# Minibinder variants against ribosomal protein uL23

The target was large ribosomal subunit protein uL23 from Azotobacter vinelandii.

Target sequence: MNQERVFKVLLGPHISEKATVLAESKKQFVFKVATDATKLEIKKAVEALFDVKVANVTTLNVQGKTKRTVRGLGKRNDWKKAYVALQPGQDLDFASSAE

Starting binder sequence: SREEKIRIIREMLGELFPVLGENRNEFNDSSDEARETVELLRNGEAPDEEAAARKVEKLLREMIIALKNMEQILKWMIFMVRKILSQ

Predicted complex (target, then binder):
């Protein structure tokens, strides 16, 4: 995978209210990713950006919801979600570099 | 090269600003609906006041999630710019 693709695969972290309360014990990280991203590309991108080893990647295509607003119906875009699990003893930290 | 780094940053941020905007829209939509529901409660027009109060709570929780996502996306953007520049 070329280096430029590494910067285009991951579209940032994703937080949801439905994050299972048990997920914290698994050290799984949830990302929004390019809709054409493969599990291999996601694995390689995370490993390159954070210098870690990825144990598993699971992807899910999320259909955008139709949402009622004060101005009428709005449609959210479809997107791809990735669950990334690291090998034991590793962590992702991008937030501290932003502070 | 410097020109290549700047191009990559421009393209990457061009993909991320819409994601930030989606979360801002989620916050605003939930805020508008919460305000409408509160107005129904204030005017005595809510047919089920307990359900309306629970709806407001849910909407406020959605607003918190949208704010958390916006914060994380901003931190991600800063991280990515630094990462590209440090190549």
């Amino acid at each position: 995978m070329n280096q430029e693709r590494v910067f285009k695969v991951l579209l940032g972290p994703h937080i949801s209210e439905k994050a299972t309360v048990l997920a914290e014990s698994k050290k799984q990280f949830v990302f929004k990713v390019a809709t054409d991203a493969t599990k291999l590309e996601i694995k390689k991108a995370v490993e390159a950006l954070f210098d870690v080893k990825v144990a598993n990647v699971t992807t899910l295509n999320v259909q955008g919801k139709t949402k009622r607003t004060v101005r009428g119906l709005g449609k959210r875009n479809d997107w791809k979600k990735a669950y990334v699990a690291l090998q034991p003893g590793q962590d992702l930290d991008f937030a501290s570099s932003a502070e | 090269s410097r020109e290549e780094k700047i191009r990559i940053i421009r393209e990457m941020l061009g993909e991320l600003f819409p994601v930030l905007g989606e979360n801002r829209n989620e916050f605003n939509d939930s805020s508008d609906e919460a305000r409408e529901t509160v107005e129904l409660l204030r005017n005595g027009e809510a047919p089920d006041e307990e359900a309306a109060a629970r709806k407001v709570e849910k909407l406020l929780r959605e607003m918190i999630i949208a704010l958390k996502n916006m914060e994380q996306i901003l931190k991600w953007m800063i991280f990515m710019v630094r990462k590209i520049l440090s190549q």

All structures and changes in binding came from computation, not from experiment.

## 1. Positions 26 and 61

Mutating glutamate 26 to tryptophan and arginine 61 to lysine was predicted to impair binding, so the starting design remained the template for further mutations. Binder Glu26 had formed salt bridges with target Lys67 and Arg76. Tryptophan lay against both, and against target Lys65, but could not offset their charge, a plausible cost. Binder position 61 made little contact either way.

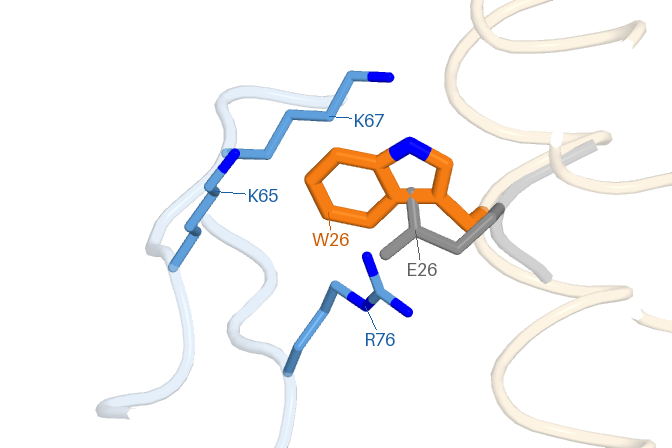
Glutamate 26 (gray, old) to tryptophan (orange, new), with target Lys65, Lys67 and Arg76 (blue). In every panel, a dashed line is a polar contact in that particular model; the description keeps to bonds found in a majority of the models.

## 2. Position 26

With glutamate 26 to aspartate alone, predicted affinity held level, and the template stayed. The shorter acid no longer rested against target Arg76 but kept both salt bridges, suggesting that charge mattered more here than reach.

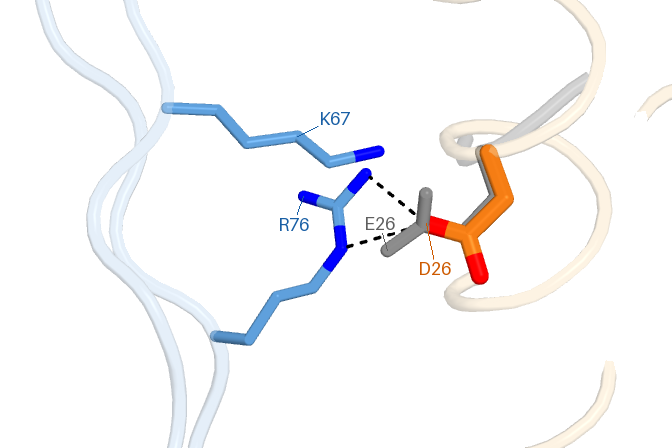
Glutamate 26 to aspartate, with target Lys67 and Arg76.

## 3. Positions 26, 32 and 83

This candidate combined glutamate 26 to histidine, aspartate 32 to alanine and lysine 83 to isoleucine, and was far inferior by the score. The mutations removed the acid bridging target Lys67 and Arg76 and replaced side chains touching target Val70, Phe7 and Leu49. The binder could not be placed reliably, so no new contacts could explain the loss.

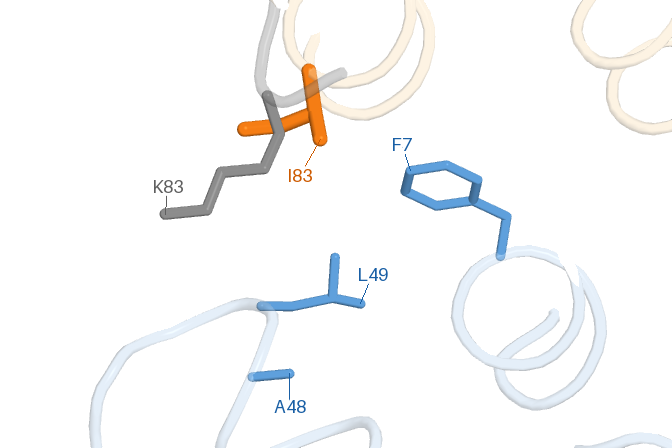
Lysine 83 to isoleucine, with target Phe7, Ala48 and Leu49.

## 4. Positions 61, 84 and 87

After arginine 61 to asparagine, isoleucine 84 to lysine and glutamine 87 to phenylalanine, predicted affinity fell sharply. Binder Lys84 still met target Phe7 but brought a charge to a hydrophobic contact, Phe87 lost hold of that ring, and Asn61 had no stable partner. Salt bridges to target Lys8 and Lys32 also disappeared. Any of these changes may have contributed.

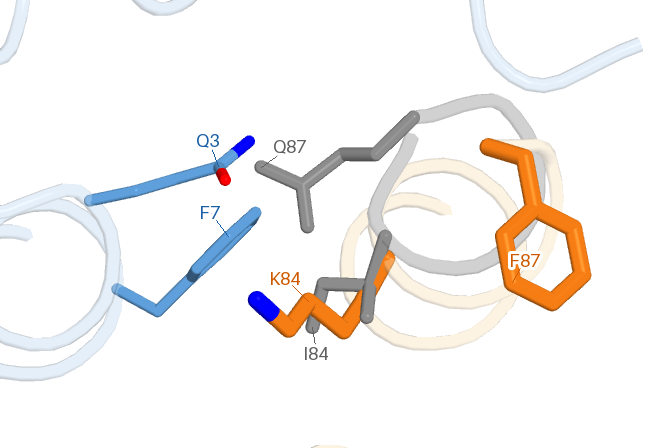
Isoleucine 84 to lysine and glutamine 87 to phenylalanine, with target Gln3 and Phe7.

## 5. Positions 23 and 26

Asparagine 23 to tyrosine with glutamate 26 to aspartate was predicted to improve binding, and this candidate became the template. Binder Asn23 had made no lasting contact, whereas the longer tyrosine hydrogen-bonded to target His14. Binder Asp26 kept the salt bridge to target Arg76, and binder Arg61 gained one to target Glu17. Since the aspartate alone had been neutral, the tyrosine probably supplied the gain.

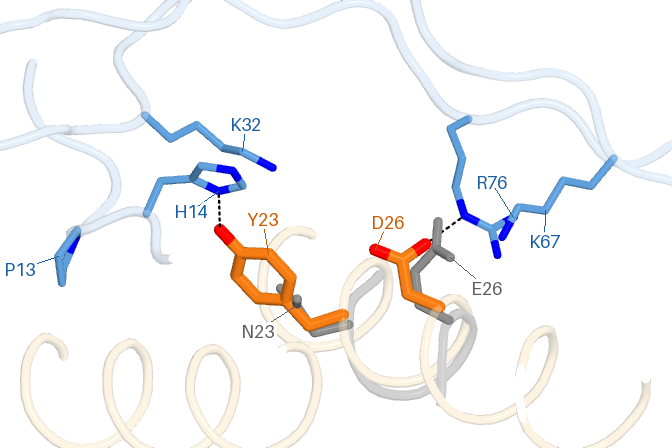
Asparagine 23 to tyrosine and glutamate 26 to aspartate, with target His14, Lys67 and Arg76.

## 6. Positions 32 and 83

Aspartate 32 to isoleucine and lysine 83 to methionine left predicted affinity about the same and were not kept. Binder Ile32 made a hydrophobic contact with target Val70. Binder Met83 stayed against target Leu49 but lost the hydrogen bond to its backbone and the contact with target Phe7. Gain and loss may have cancelled.

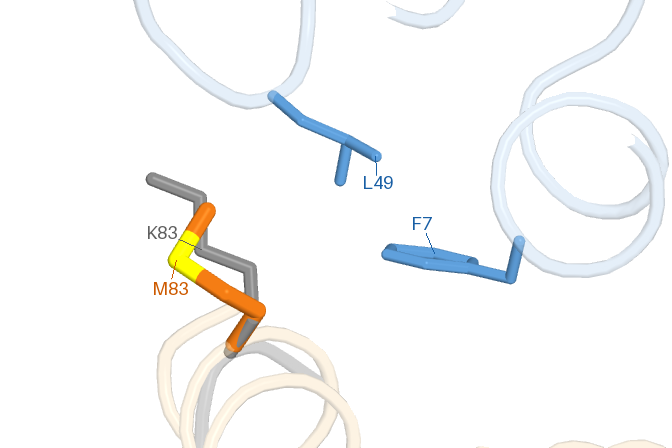
Lysine 83 to methionine, with target Phe7 and Leu49.

## 7. Positions 15 and 82

A candidate with glutamate 15 to serine and arginine 82 to valine was comparable by the score, leaving the template unchanged. Binder position 15 still only grazed target Leu11. Valine gave up the arginine's hydrogen bond to the backbone of target Ala98, which seemed either dispensable or offset by new salt bridges to target Lys67 and Arg76.

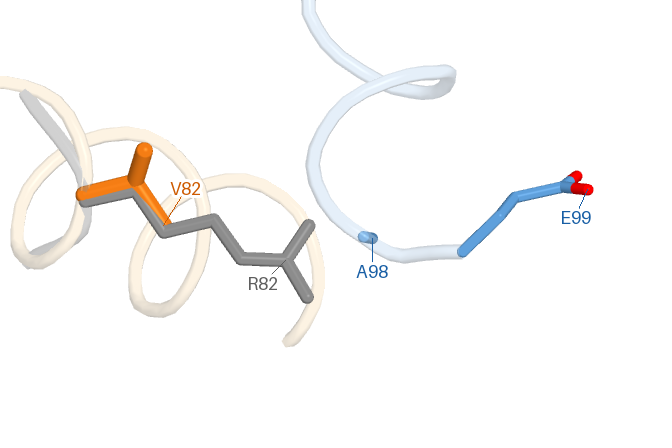
Arginine 82 to valine, with target Ala98 and Glu99.

## 8. Positions 79 and 80

Phenylalanine 79 to methionine and methionine 80 to tyrosine were predicted to make little difference and were not adopted. Binder Met79 kept target Phe94 while trading Phe50 for Leu49 and Ser97. Binder Tyr80 still touched target Phe7 and Leu49 and added a hydrogen bond to the Leu10 backbone. This patch apparently accepted other large, mostly nonpolar side chains.

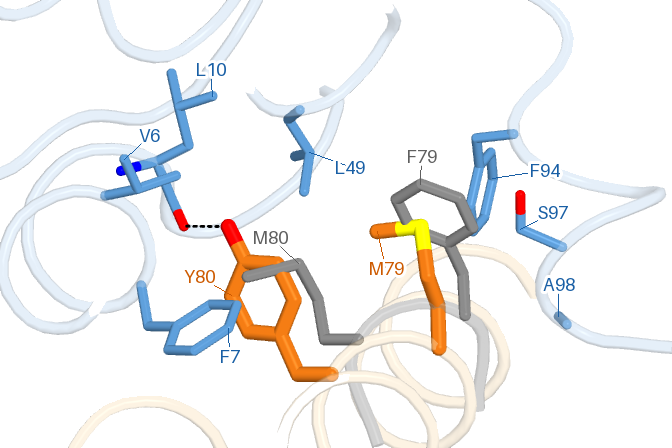
Phenylalanine 79 to methionine and methionine 80 to tyrosine, with target Phe7, Leu10, Leu49 and Phe94.

## 9. Positions 22 and 84

With glutamate 22 to leucine and isoleucine 84 to leucine, predicted affinity fell. Binder Leu22 could form neither the glutamate's salt bridge to target Lys32 nor its hydrogen bond to target Asn77, while binder Leu84 preserved the contact with target Phe7. A nonpolar group beside basic residues was a plausible cause, though neither mutation was tested alone.

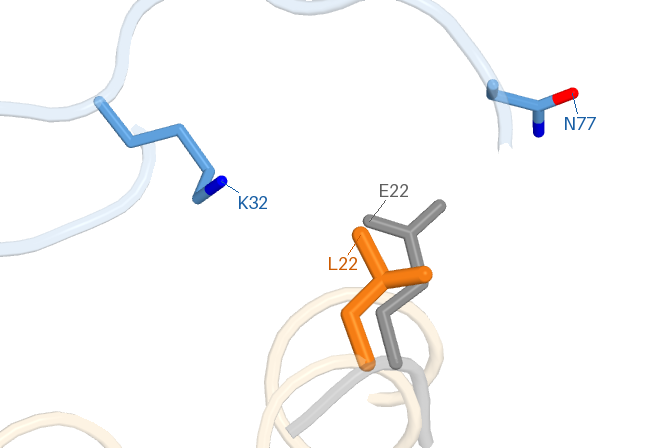
Glutamate 22 to leucine, with target Lys32 and Asn77.

## 10. Positions 12 and 84

Methionine 12 to tyrosine plus isoleucine 84 to phenylalanine was predicted to impair binding severely. Both rings met target Phe7, which the methionine had only brushed, and the tyrosine hydrogen-bonded to the backbone of target Leu10. Binder Ile8, however, lost Phe7, and hydrogen bonds shifted around target Arg76. Crowding may have displaced the binder's first helix.

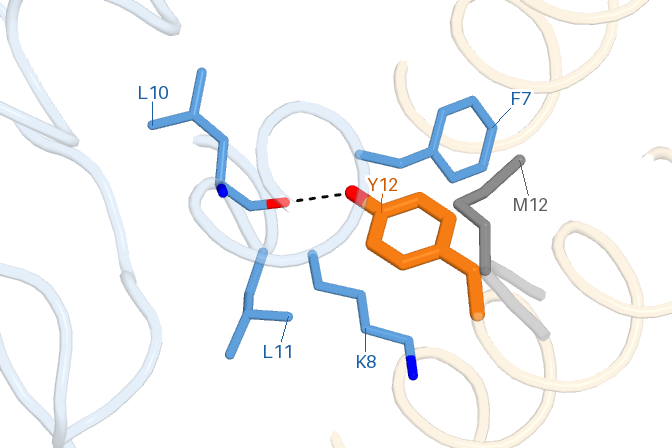
Methionine 12 to tyrosine, with target Phe7, Lys8, Leu10 and Leu11.

## 11. Position 73

Isoleucine 73 to glutamine was slightly superior by the score and entered the template. The isoleucine had scarcely reached target Leu11 and Gly12, whereas the glutamine amide hydrogen-bonded to the Leu11 backbone. Giving that backbone a polar partner probably explained the small gain.

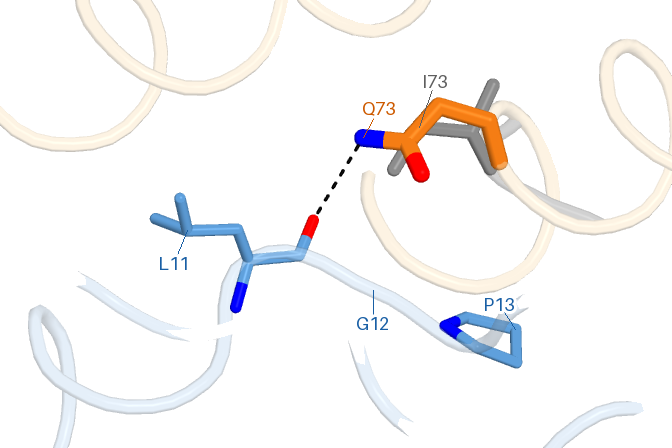
Isoleucine 73 to glutamine, with target Leu11, Gly12 and Pro13.

## 12. Positions 22, 34 and 72

On mutating glutamate 22 to aspartate, alanine 34 to valine and glutamine 72 to alanine, predicted affinity rose slightly, and all three were carried forward. Binder Asp22 stayed acidic but lost the bonds to target Lys32 and Asn77, Ala72 largely withdrew from target Ile15, and Val34 had no regular target partner. Although binder Phe79 gained target Leu49, the contacts did not readily explain the result.

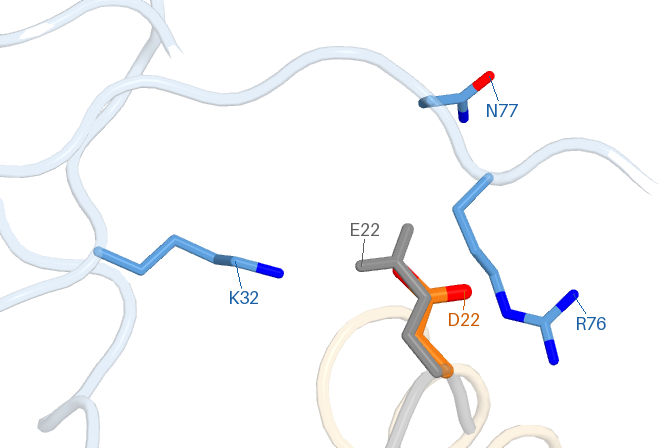
Glutamate 22 to aspartate, with target Lys32, Arg76 and Asn77.

## 13. Positions 15, 36 and 78

Glutamate 15 to threonine, glutamate 36 to tryptophan and isoleucine 78 to phenylalanine roughly tied with the template by the score and were set aside. Binder positions 15 and 36 remained marginal. Binder Phe78 spread from target Ala98 onto Ser97, but binder Arg82 lost its hold on Ala98, perhaps an even trade.

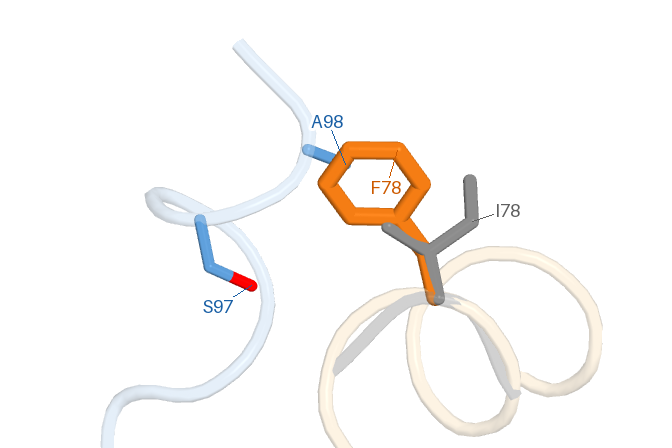
Isoleucine 78 to phenylalanine, with target Ser97 and Ala98.

## 14. Positions 73 and 80

Under glutamine 73 to tryptophan and methionine 80 to lysine, predicted affinity fell steeply. Binder Trp73 covered more of the target and hydrogen-bonded to its backbone at Pro13 instead of Leu11. Binder Lys80 gained backbone hydrogen bonds but left target Leu49, and binder Tyr23 lost target His14. Bulk at 73, charge in the hydrophobic patch at 80, or both could have been responsible.

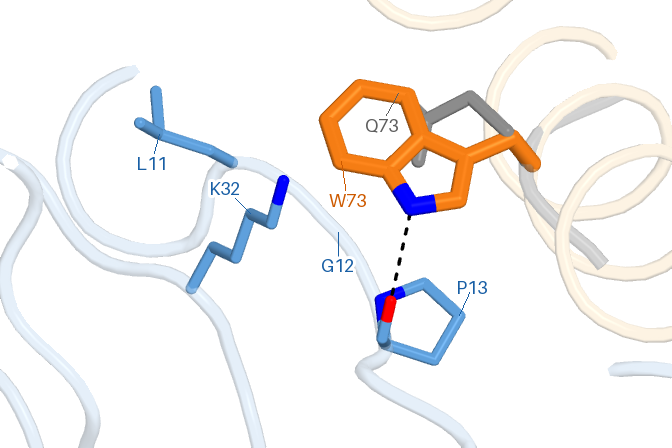
Glutamine 73 to tryptophan, with target Leu11, Gly12, Pro13 and Lys32.

## 15. Positions 8 and 15

Together, isoleucine 8 to leucine and glutamate 15 to leucine were predicted to improve binding, giving a new template. Binder Leu8 reached target Phe7 as well as Glu4. Where the glutamate had only skimmed target Leu11, binder Leu15 lay against target Lys8, whose long side chain offers nonpolar surface. Closer hydrophobic packing at either position was a likely reason.

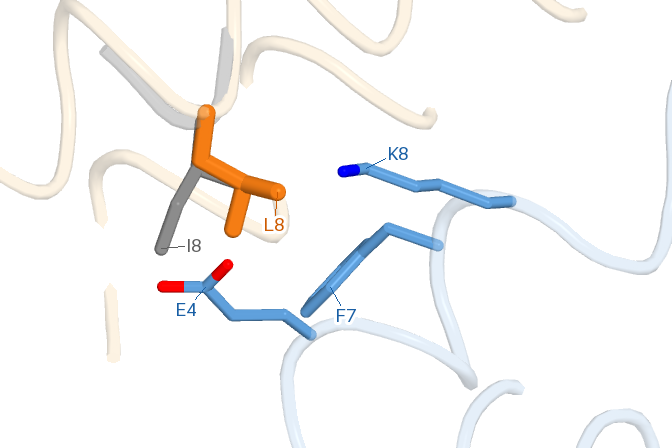
Isoleucine 8 to leucine, with target Glu4, Phe7 and Lys8.

## 16. Positions 76 and 80

The candidate carrying tryptophan 76 to phenylalanine and methionine 80 to tyrosine was slightly inferior by the score. The smaller ring at 76 lost target Phe31, Leu49 and Phe50, along with a hydrogen bond to the backbone of target Leu10. Binder Tyr80 bonded to that backbone instead, possibly softening the loss.

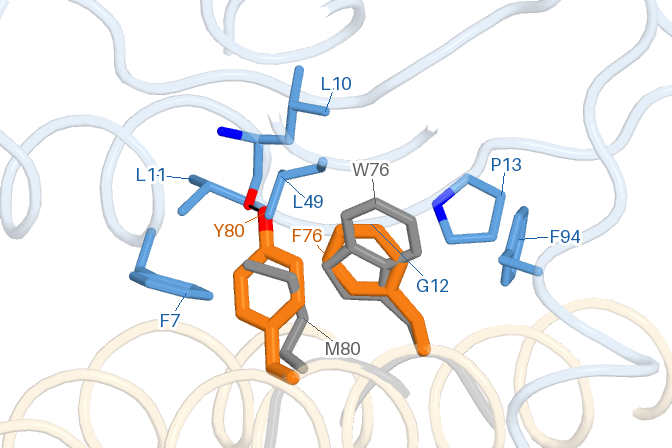
Tryptophan 76 to phenylalanine and methionine 80 to tyrosine, with target Phe7, Leu10, Pro13, Leu49 and Phe94.

## 17. Positions 75 and 76

With lysine 75 to proline and tryptophan 76 to phenylalanine, predicted affinity hardly moved, and the template stood. Binder Phe76 shed the same contacts as before, and Pro75 retained little of the lysine's contact with target Phe94, Ala95 and Ala98. Proline also tends to disrupt helices. New contacts with target Lys67 and Arg76 may have compensated, but the tolerance was largely unexplained.

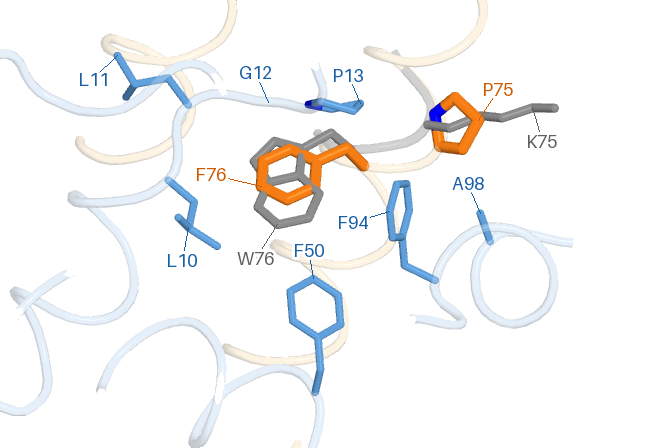
Lysine 75 to proline and tryptophan 76 to phenylalanine, with target Leu10, Pro13, Phe50, Phe94 and Ala98.

## What the predictions favored

Candidate 15 was the best overall, far superior to the start by the score. Its accumulated mutations gave it Leu8, Leu15, Asp22, Tyr23, Asp26, Val34, Ala72 and Gln73.

Final binder sequence: SREEKIRLIREMLGLLFPVLGDYRNDFNDSSDEVRETVELLRNGEAPDEEAAARKVEKLLREMIIALKNMEAQLKWMIFMVRKILSQ

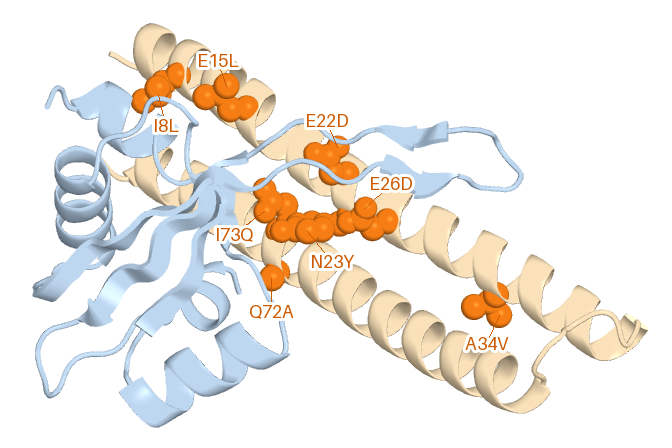
The final complex, with the target pale blue, the binder pale orange and side chains differing from the start as orange spheres.

The predictions favored large nonpolar side chains at binder positions 76, 79 and 80, against target Phe7, Leu49, Phe50 and Phe94. Tryptophan at 76 reached most widely, although candidates with phenylalanine lost little or nothing. Leucines at 8 and 15 extended the packing along the target's first helix.

Among polar contacts, they favored binder Tyr23 for target His14 and, modestly, Gln73 for the target Leu11 backbone. Acids of either length suited positions 22 and 26, near target Lys32, Lys67 and Arg76. Positions 32, 75, 78 and 82 appeared more permissive.

The features to avoid, all inferred from combined mutations, were loss of the acid at 22 or 26, lysine at 80 or 84, tryptophan at 73, and paired aromatic rings at 12 and 84 around target Phe7.